Client: The target is a Fusobacterium YhcH/YjgK/YiaL family protein: MIYDKIENIGRYLGISNYLDQAIRYIMTGNYQKAEYGRNVVAGEDIYYNCPEGAMAKNVEGMDYEYHRTYIDIHIPLKGKENIAFFEMKQGKEVKSYEEENDYGLYQGIAEGKLCIKEGEFLMLFPEEVHLALMKVEEEATPIEKVIFKVRAK

The starting design is an 88-residue minibinder: SEAERLRAEVLERAKRAAIRYLEEEVAELEARGAKPEVIEAVRRQLRFVKRTSAEELYKMLGRGGYYEYGPYMYVFFKEAMAGLEALR

Modelled complex:
């Protein structure tokens, strides 16, 4: 996983062709004009979701997810969230990977969490187990964010 | 076809479950006097789910993002996958 400031995202050029395209699009700043729902950059290879009414809230008891087809790039536009993670081998599979929906589920204890805020991003590669929209404050707080989906290969 | 109709019914039930979850959350937040901006965020989620077709909700989930939208999509997804598996 990669956690950094948006202004530094150009450091990560050269990993793959699709990721380079996504990074260059992010560097334009155009994602900040996201419409709620799905926003297309390059067909099904690169797009981003902007959930309406998103909240960083209590996620206790929820399963962690991972992907294989897409790299995730979480970018808060307003507000902040915690994203928790653990090593896949330290958890227990709850649902085997399903290609149609590009996900599988694990249960486990967070080995770490990152508070991601405005001007930052968290990039999650295939098979990196994570749980997003975890509360930062005692009470649930609204957040505006986009999540890029970037074809890994 | 019959398979398409049954699938649509499964997804509609999943959508109703997500709506019920959000309605209960709004009611709970109102009852405990939560901050107005928190209540409004949940109401925005509720409006979004209500105006979005069950098929489109499923497609959004299938792109690896149900936690990225919040726990109501987890409710939708669990119901949808359980129902779709029962049809196989």
């Amino acid at each position: 996983m990669i956690y950094d400031k948006i202004e530094n995202i150009g450091r990560y050029l050269g990993i793959s062709n699709y990721l380079d395209q996504a990074i260059r699009y992010i560097m334009t700043g155009n994602y900040q004009k996201a419409e709620y729902g799905r926003n297309v950059v390059a067909g099904e290879d690169i797009y981003y979701n902007c959930p309406e009414g998103a909240m960083a809230k209590n996620v206790e008891g929820m399963d962690y997810e991972y992907h294989r087809t897409y790299i995730d790039i979480h970018i808060p536009l307003k507000g902040k969230e915690n994203i928790a993670f653990f090593e896949m081998k330290q958890g227990k599979e709850v649902k085997s990977y399903e290609e149609e929906n590009d996900y599988g589920l694990y249960q486990g204890i967070a080995e770490g969490k990152l508070c991601i805020k405005e001007g930052e991003f968290l990039m999650l590669f295939p098979e990196e187990v994570h749980l997003a929209l975890m509360k930062v404050e005692e009470e649930a707080t609204p957040i505006e964010k986009v999540i890029f989906k970037v074809r890994a290969k | 076809s019959e398979a398409e109709r049954l699938r649509a019914e499964v997804l509609e039930r999943a959508k109703r479950a997500a709506i019920r979850y959000l309605e209960e959350e709004v009611a709970e937040l109102e009852a405990r006097g939560a901050k107005p901006e928190v209540i409004e965020a949940v109401r925005r989620q509720l409006r979004f789910v209500k105006r979005t077709s069950a098929e489109e909700l499923y497609k959004m989930l299938g792109r690896g993002g149900y936690y990225e939208y919040g726990p109501y999509m987890y409710v939708f997804f669990k119901e949808a996958m359980a129902g779709l598996e029962a049809l196989r």

Where does it sit?

Consultant: Binder helix 2 lies along target E52, G53 and M55. A binder loop reaches strands bearing target E65, D72 and K149, and helix 4 meets target M62 and Y103. All structures and outcomes here are computed predictions, not measurements.

Client: What does Y67S do? This loop tyrosine touches target M62 and L131 and hydrogen-bonds to the D63 backbone.

Consultant: The mutant is predicted to bind much more tightly and becomes the current lead. Serine hydrogen-bonds to target E65, while binder Y66 takes over the M62 and D63 contacts. A smaller residue probably lets the loop settle better.

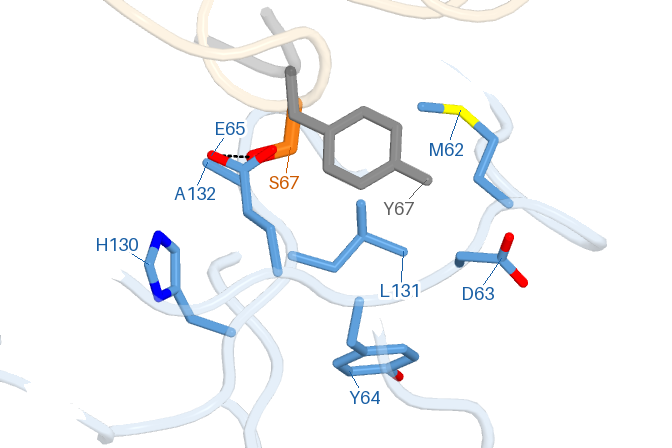
Y67S near target M62, D63, E65 and L131, with the old side chain gray, the new one orange and target residues blue. Dashes in these pictures mark polar contacts in a single prediction; some don't hold up in repeat predictions, and the text doesn't count them.

Client: And R44K/F77R? In helix 2, R44 contacts target Y36 and G53; in helix 4, F77 rests against target Y103 and L105.

Consultant: The pair is predicted to diminish binding, so the current lead stays. Lysine loses a hydrogen bond to Y36, and R77 trades hydrophobic contacts for a salt bridge with target D63. Either could be responsible.

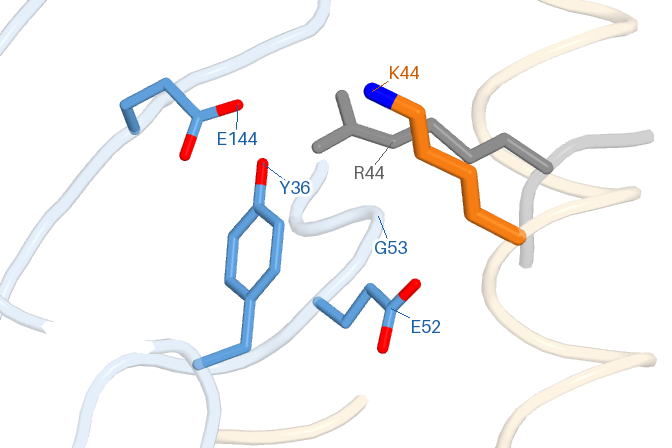
R44K near target Y36 and G53.

Client: What about Q45G/S67Q? Helix 2's Q45 touches target G53, M55 and K57, and S67 touches target E65 and L131.

Consultant: This mutant is predicted to bind far more weakly. Glycine gives up hydrogen bonds to G53 and K57, while Q67 bonds to the target D63 backbone in place of binder Y66. The mutations' effects cannot be separated.

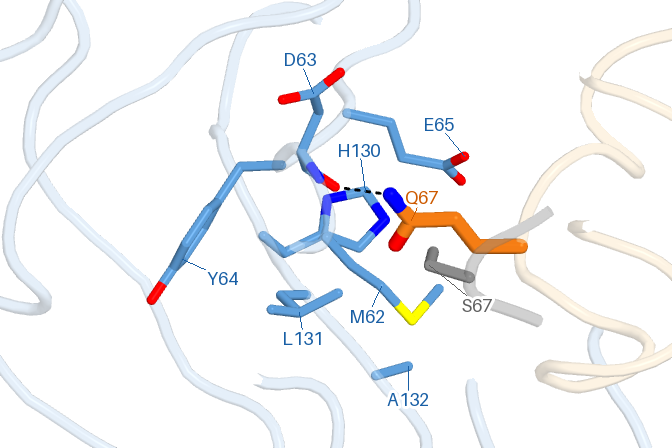
S67Q near target D63, E65 and L131.

Client: A41 in helix 2 nestles against target M55 and P142. How does A41E fare?

Consultant: It is predicted to diminish binding sharply, and the binder cannot be placed reliably. That snug, nonpolar spot probably cannot accommodate a larger, charged side chain.

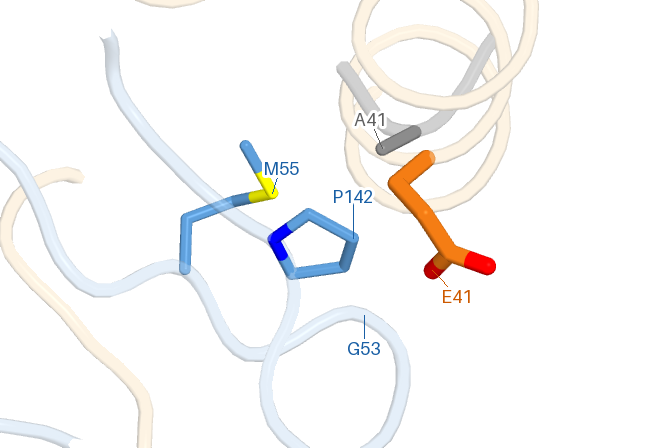
A41E near target M55 and P142.

Client: And F77K alone, replacing the ring against target Y103 and L105?

Consultant: Much weaker binding is predicted. Lysine keeps Y103 but loses L105, suggesting that this patch prefers a broad hydrophobic group to a charged one.

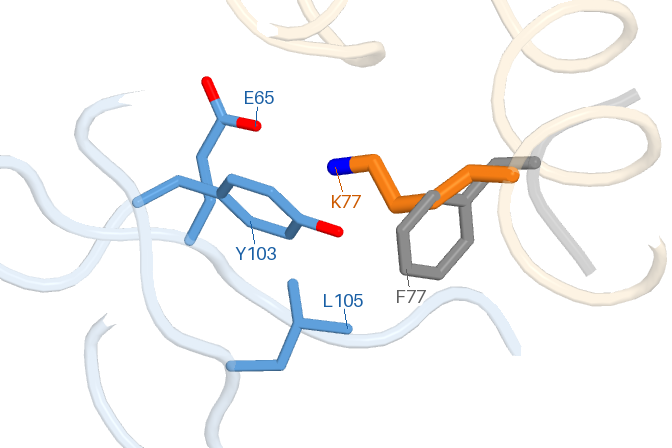
F77K near target Y103 and L105.

Client: L22 in helix 1 only grazes target K57. What does L22M do?

Consultant: The mutant is predicted to bind more weakly. Methionine makes no lasting target contact, and binder Q45 loses target M55 and K57 as other contacts shift, so the effect may be indirect.

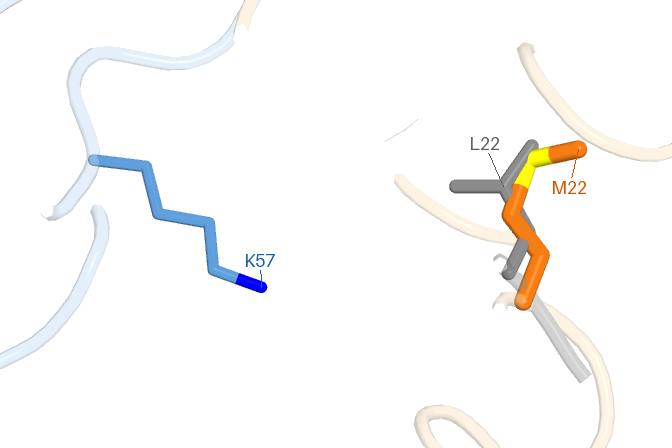
L22M near target K57.

Client: What of K78Y, where helix 4's lysine just brushes target D63?

Consultant: Predicted binding falls steeply. Tyrosine hydrogen-bonds to D63, but binder Q45 and F48 lose contacts. The bulky ring may shift how the binder sits.

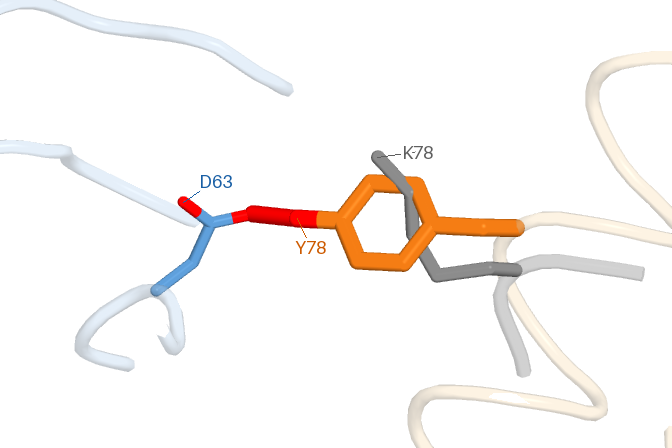
K78Y near target D63.

Client: V42 in helix 2 leans on target M55. And V42P?

Consultant: It is predicted to diminish binding. Proline still touches M55, but binder Q45 and F48 again lose contacts, perhaps because proline distorts the helix. The current lead still carries only Y67S.

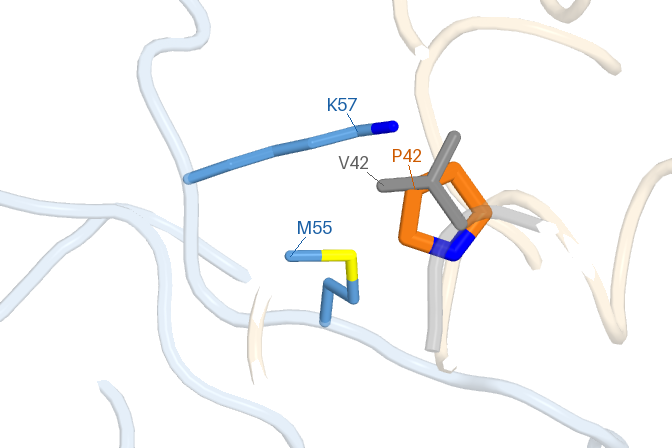
V42P near target M55 and K57.

Client: How about V42E/E68D? Besides that valine, it changes loop residue E68, which touches target I147 and pairs with K149, close to the like-charged D72.

Consultant: This mutant is predicted to bind more tightly and becomes the current lead. E42 forms a salt bridge with target K57. D68 keeps the same neighbors and adds a hydrogen bond to target N49. Either the new charge pair or the shorter acid could explain the gain.

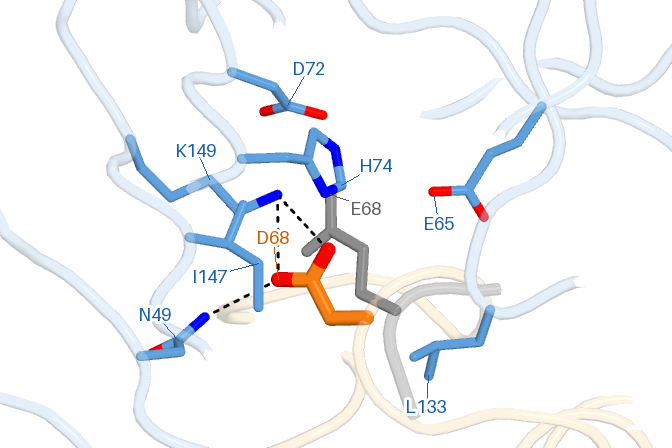
E68D near target N49, D72, I147 and K149.

Client: And R32P/S67Q? Helix 1's R32 pairs with target E139, while S67 now contacts target E65 and the A132 backbone.

Consultant: Predicted binding is about the same, so neither is kept. Proline loses the salt bridge, and glutamine touches target E65 and H130. This hints that Q45G caused the earlier loss, although the backgrounds differ.

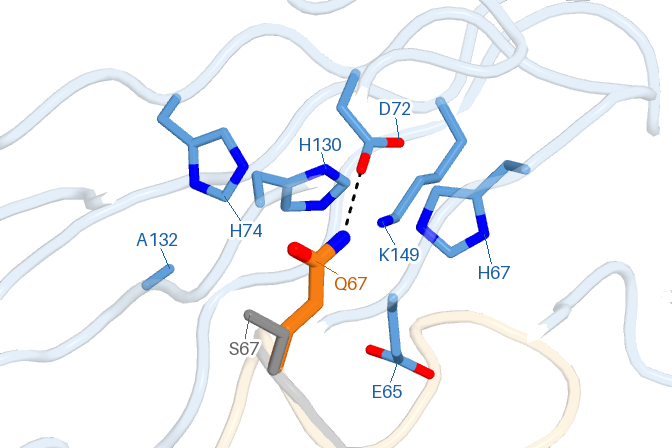
S67Q near target E65, H130 and A132.

Client: What if S67K replaces that serine beside target E65 and A132?

Consultant: The mutant is predicted to bind much more weakly. Lysine bonds to the target D63 backbone instead of A132, and binder Y66 and Y74 lose target M62. Despite the nearby acids, its length probably unsettles the aromatic packing.

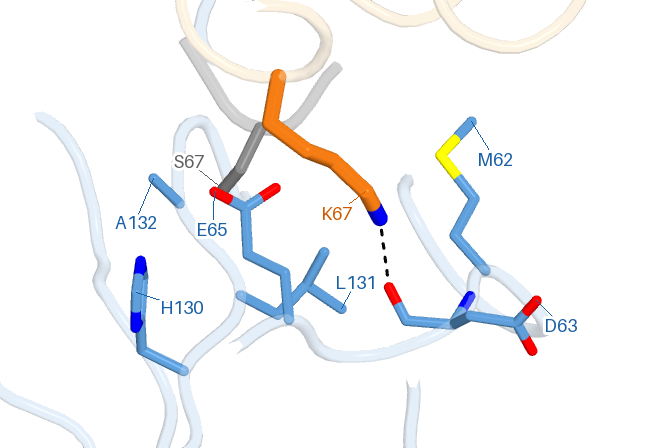
S67K near target M62, D63, E65 and A132.

Client: R44 hydrogen-bonds to target Y36, touches G53 and pairs with E144. What about R44M?

Consultant: It is predicted to boost binding and joins the current lead. Methionine lies against Y36 and G53, while binder E37, V38 and A41 gain contacts. A nonpolar side chain seems to seat helix 2 better, outweighing the lost salt bridge.

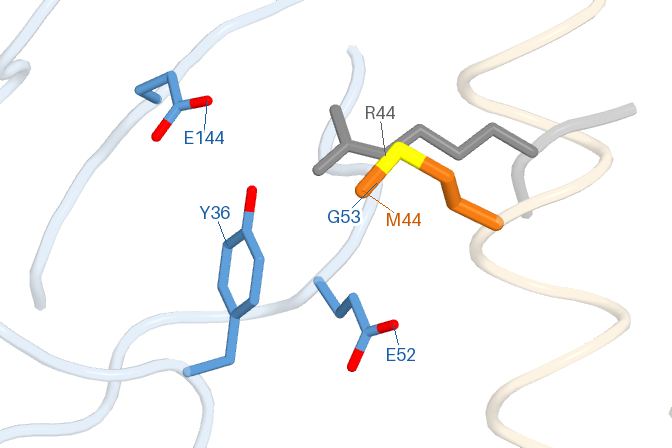
R44M near target Y36, G53 and E144.

Client: Helix 1's E25 forms a salt bridge with target K57. Does E25Q matter?

Consultant: Predicted binding hardly changes, and E25 stays. Glutamine only skims K57; binder E42 may already satisfy that charge.

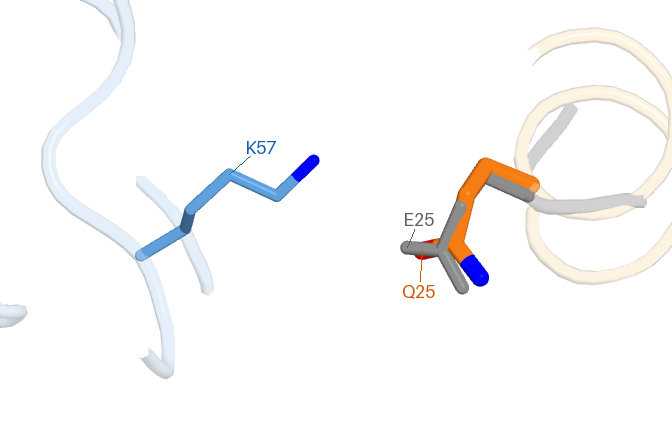
E25Q near target K57.

Client: And A80V, at a helix 4 position with no consistent target contact?

Consultant: It is predicted to bind about as tightly and is not kept. Valine also stays clear of the target, which probably explains why.

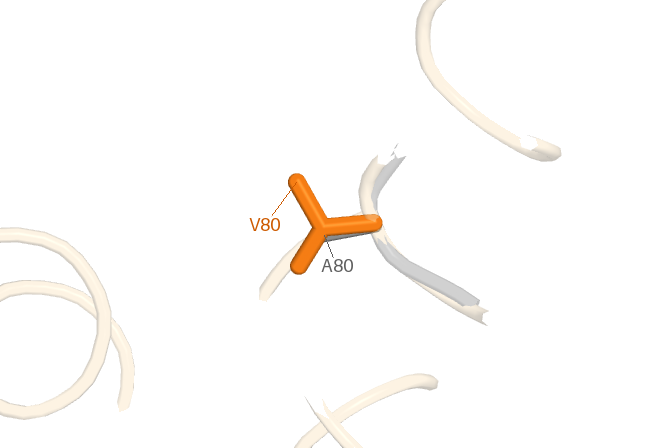
A80V, with no target residue close enough to draw.

Client: What about R63P? In helix 3, R63 sits against target R38, a like charge, and its backbone bonds to target Y47 and N49.

Consultant: No real change in binding is predicted, so R63 remains. Proline touches target Y47, Y70 and D102. Relief from repulsion may offset the lost backbone bonds.

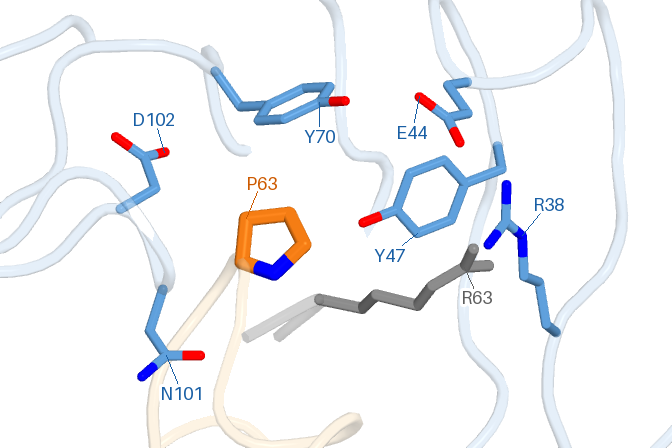
R63P near target R38, Y47, Y70 and D102.

Client: Helix 2's F48 lies against target E52. How does F48I do?

Consultant: The mutant is predicted to bind more weakly. Isoleucine still reaches E52, but binder E37, A41 and M44 lose contacts. The flat ring may position the helix better than a branched chain.

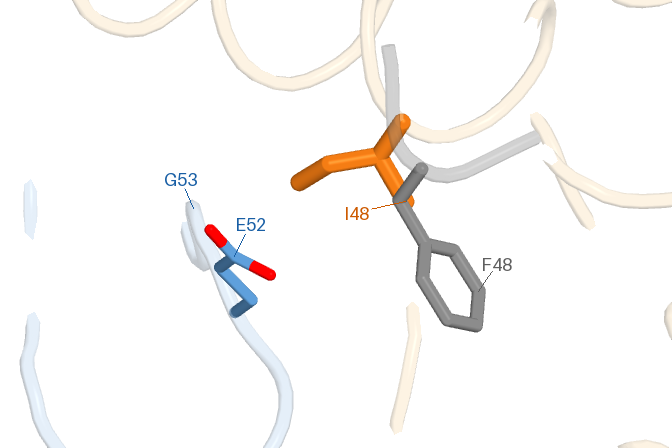
F48I near target E52 and G53.

Client: And G62A, where helix 3 scarcely reaches target N101?

Consultant: Predicted binding holds level, leaving the current lead unchanged. The added methyl group meets N101, apparently to little effect.

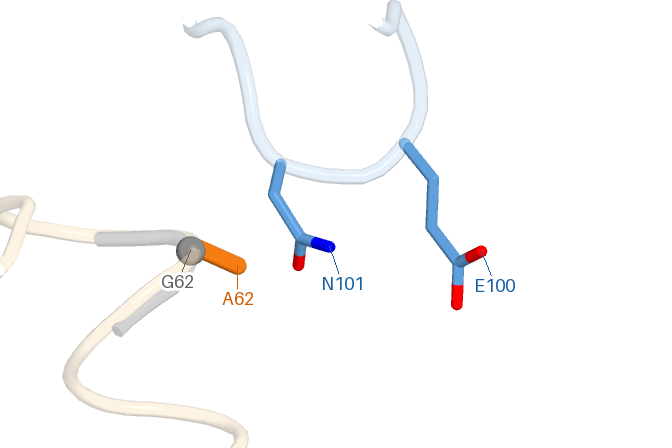
G62A near target E100 and N101.

Client: Which design is best overall?

Consultant: V42E/R44M/Y67S/E68D, which is predicted to bind far more tightly than the start: SEAERLRAEVLERAKRAAIRYLEEEVAELEARGAKPEVIEAERMQLRFVKRTSAEELYKMLGRGGYSDYGPYMYVFFKEAMAGLEALR

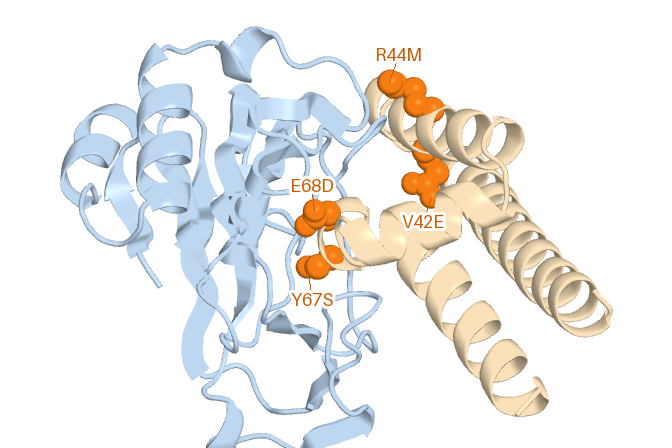
The final complex, with the target pale blue, the binder pale orange and side chains that differ from the start as orange spheres.

Client: So what does this target want from a binder?

Consultant: Along binder helix 2, the predictions favor a small residue at 41 against target M55 and P142, methionine at 44 against target Y36, and an aromatic ring at 48. Binder Q45, which bonds to the target G53 backbone, is probably worth keeping.

In the binder loop, they favor serine at 67, though glutamine can be tolerated. Acids at 42 and 68 face target K57 and K149, with E42 and D68 supported only as a pair. Binder Y66, Y74 and F77 supply aromatic cover for target M62, Y103 and L105.

The predictions argue against glutamate at 41, proline at 42, isoleucine at 48, tyrosine or lysine at 67, and positive charge at 77. Even the fringe needs care, since methionine at 22 and tyrosine at 78 are both predicted to diminish binding. Binder positions 25, 62, 63 and 80 appear more forgiving.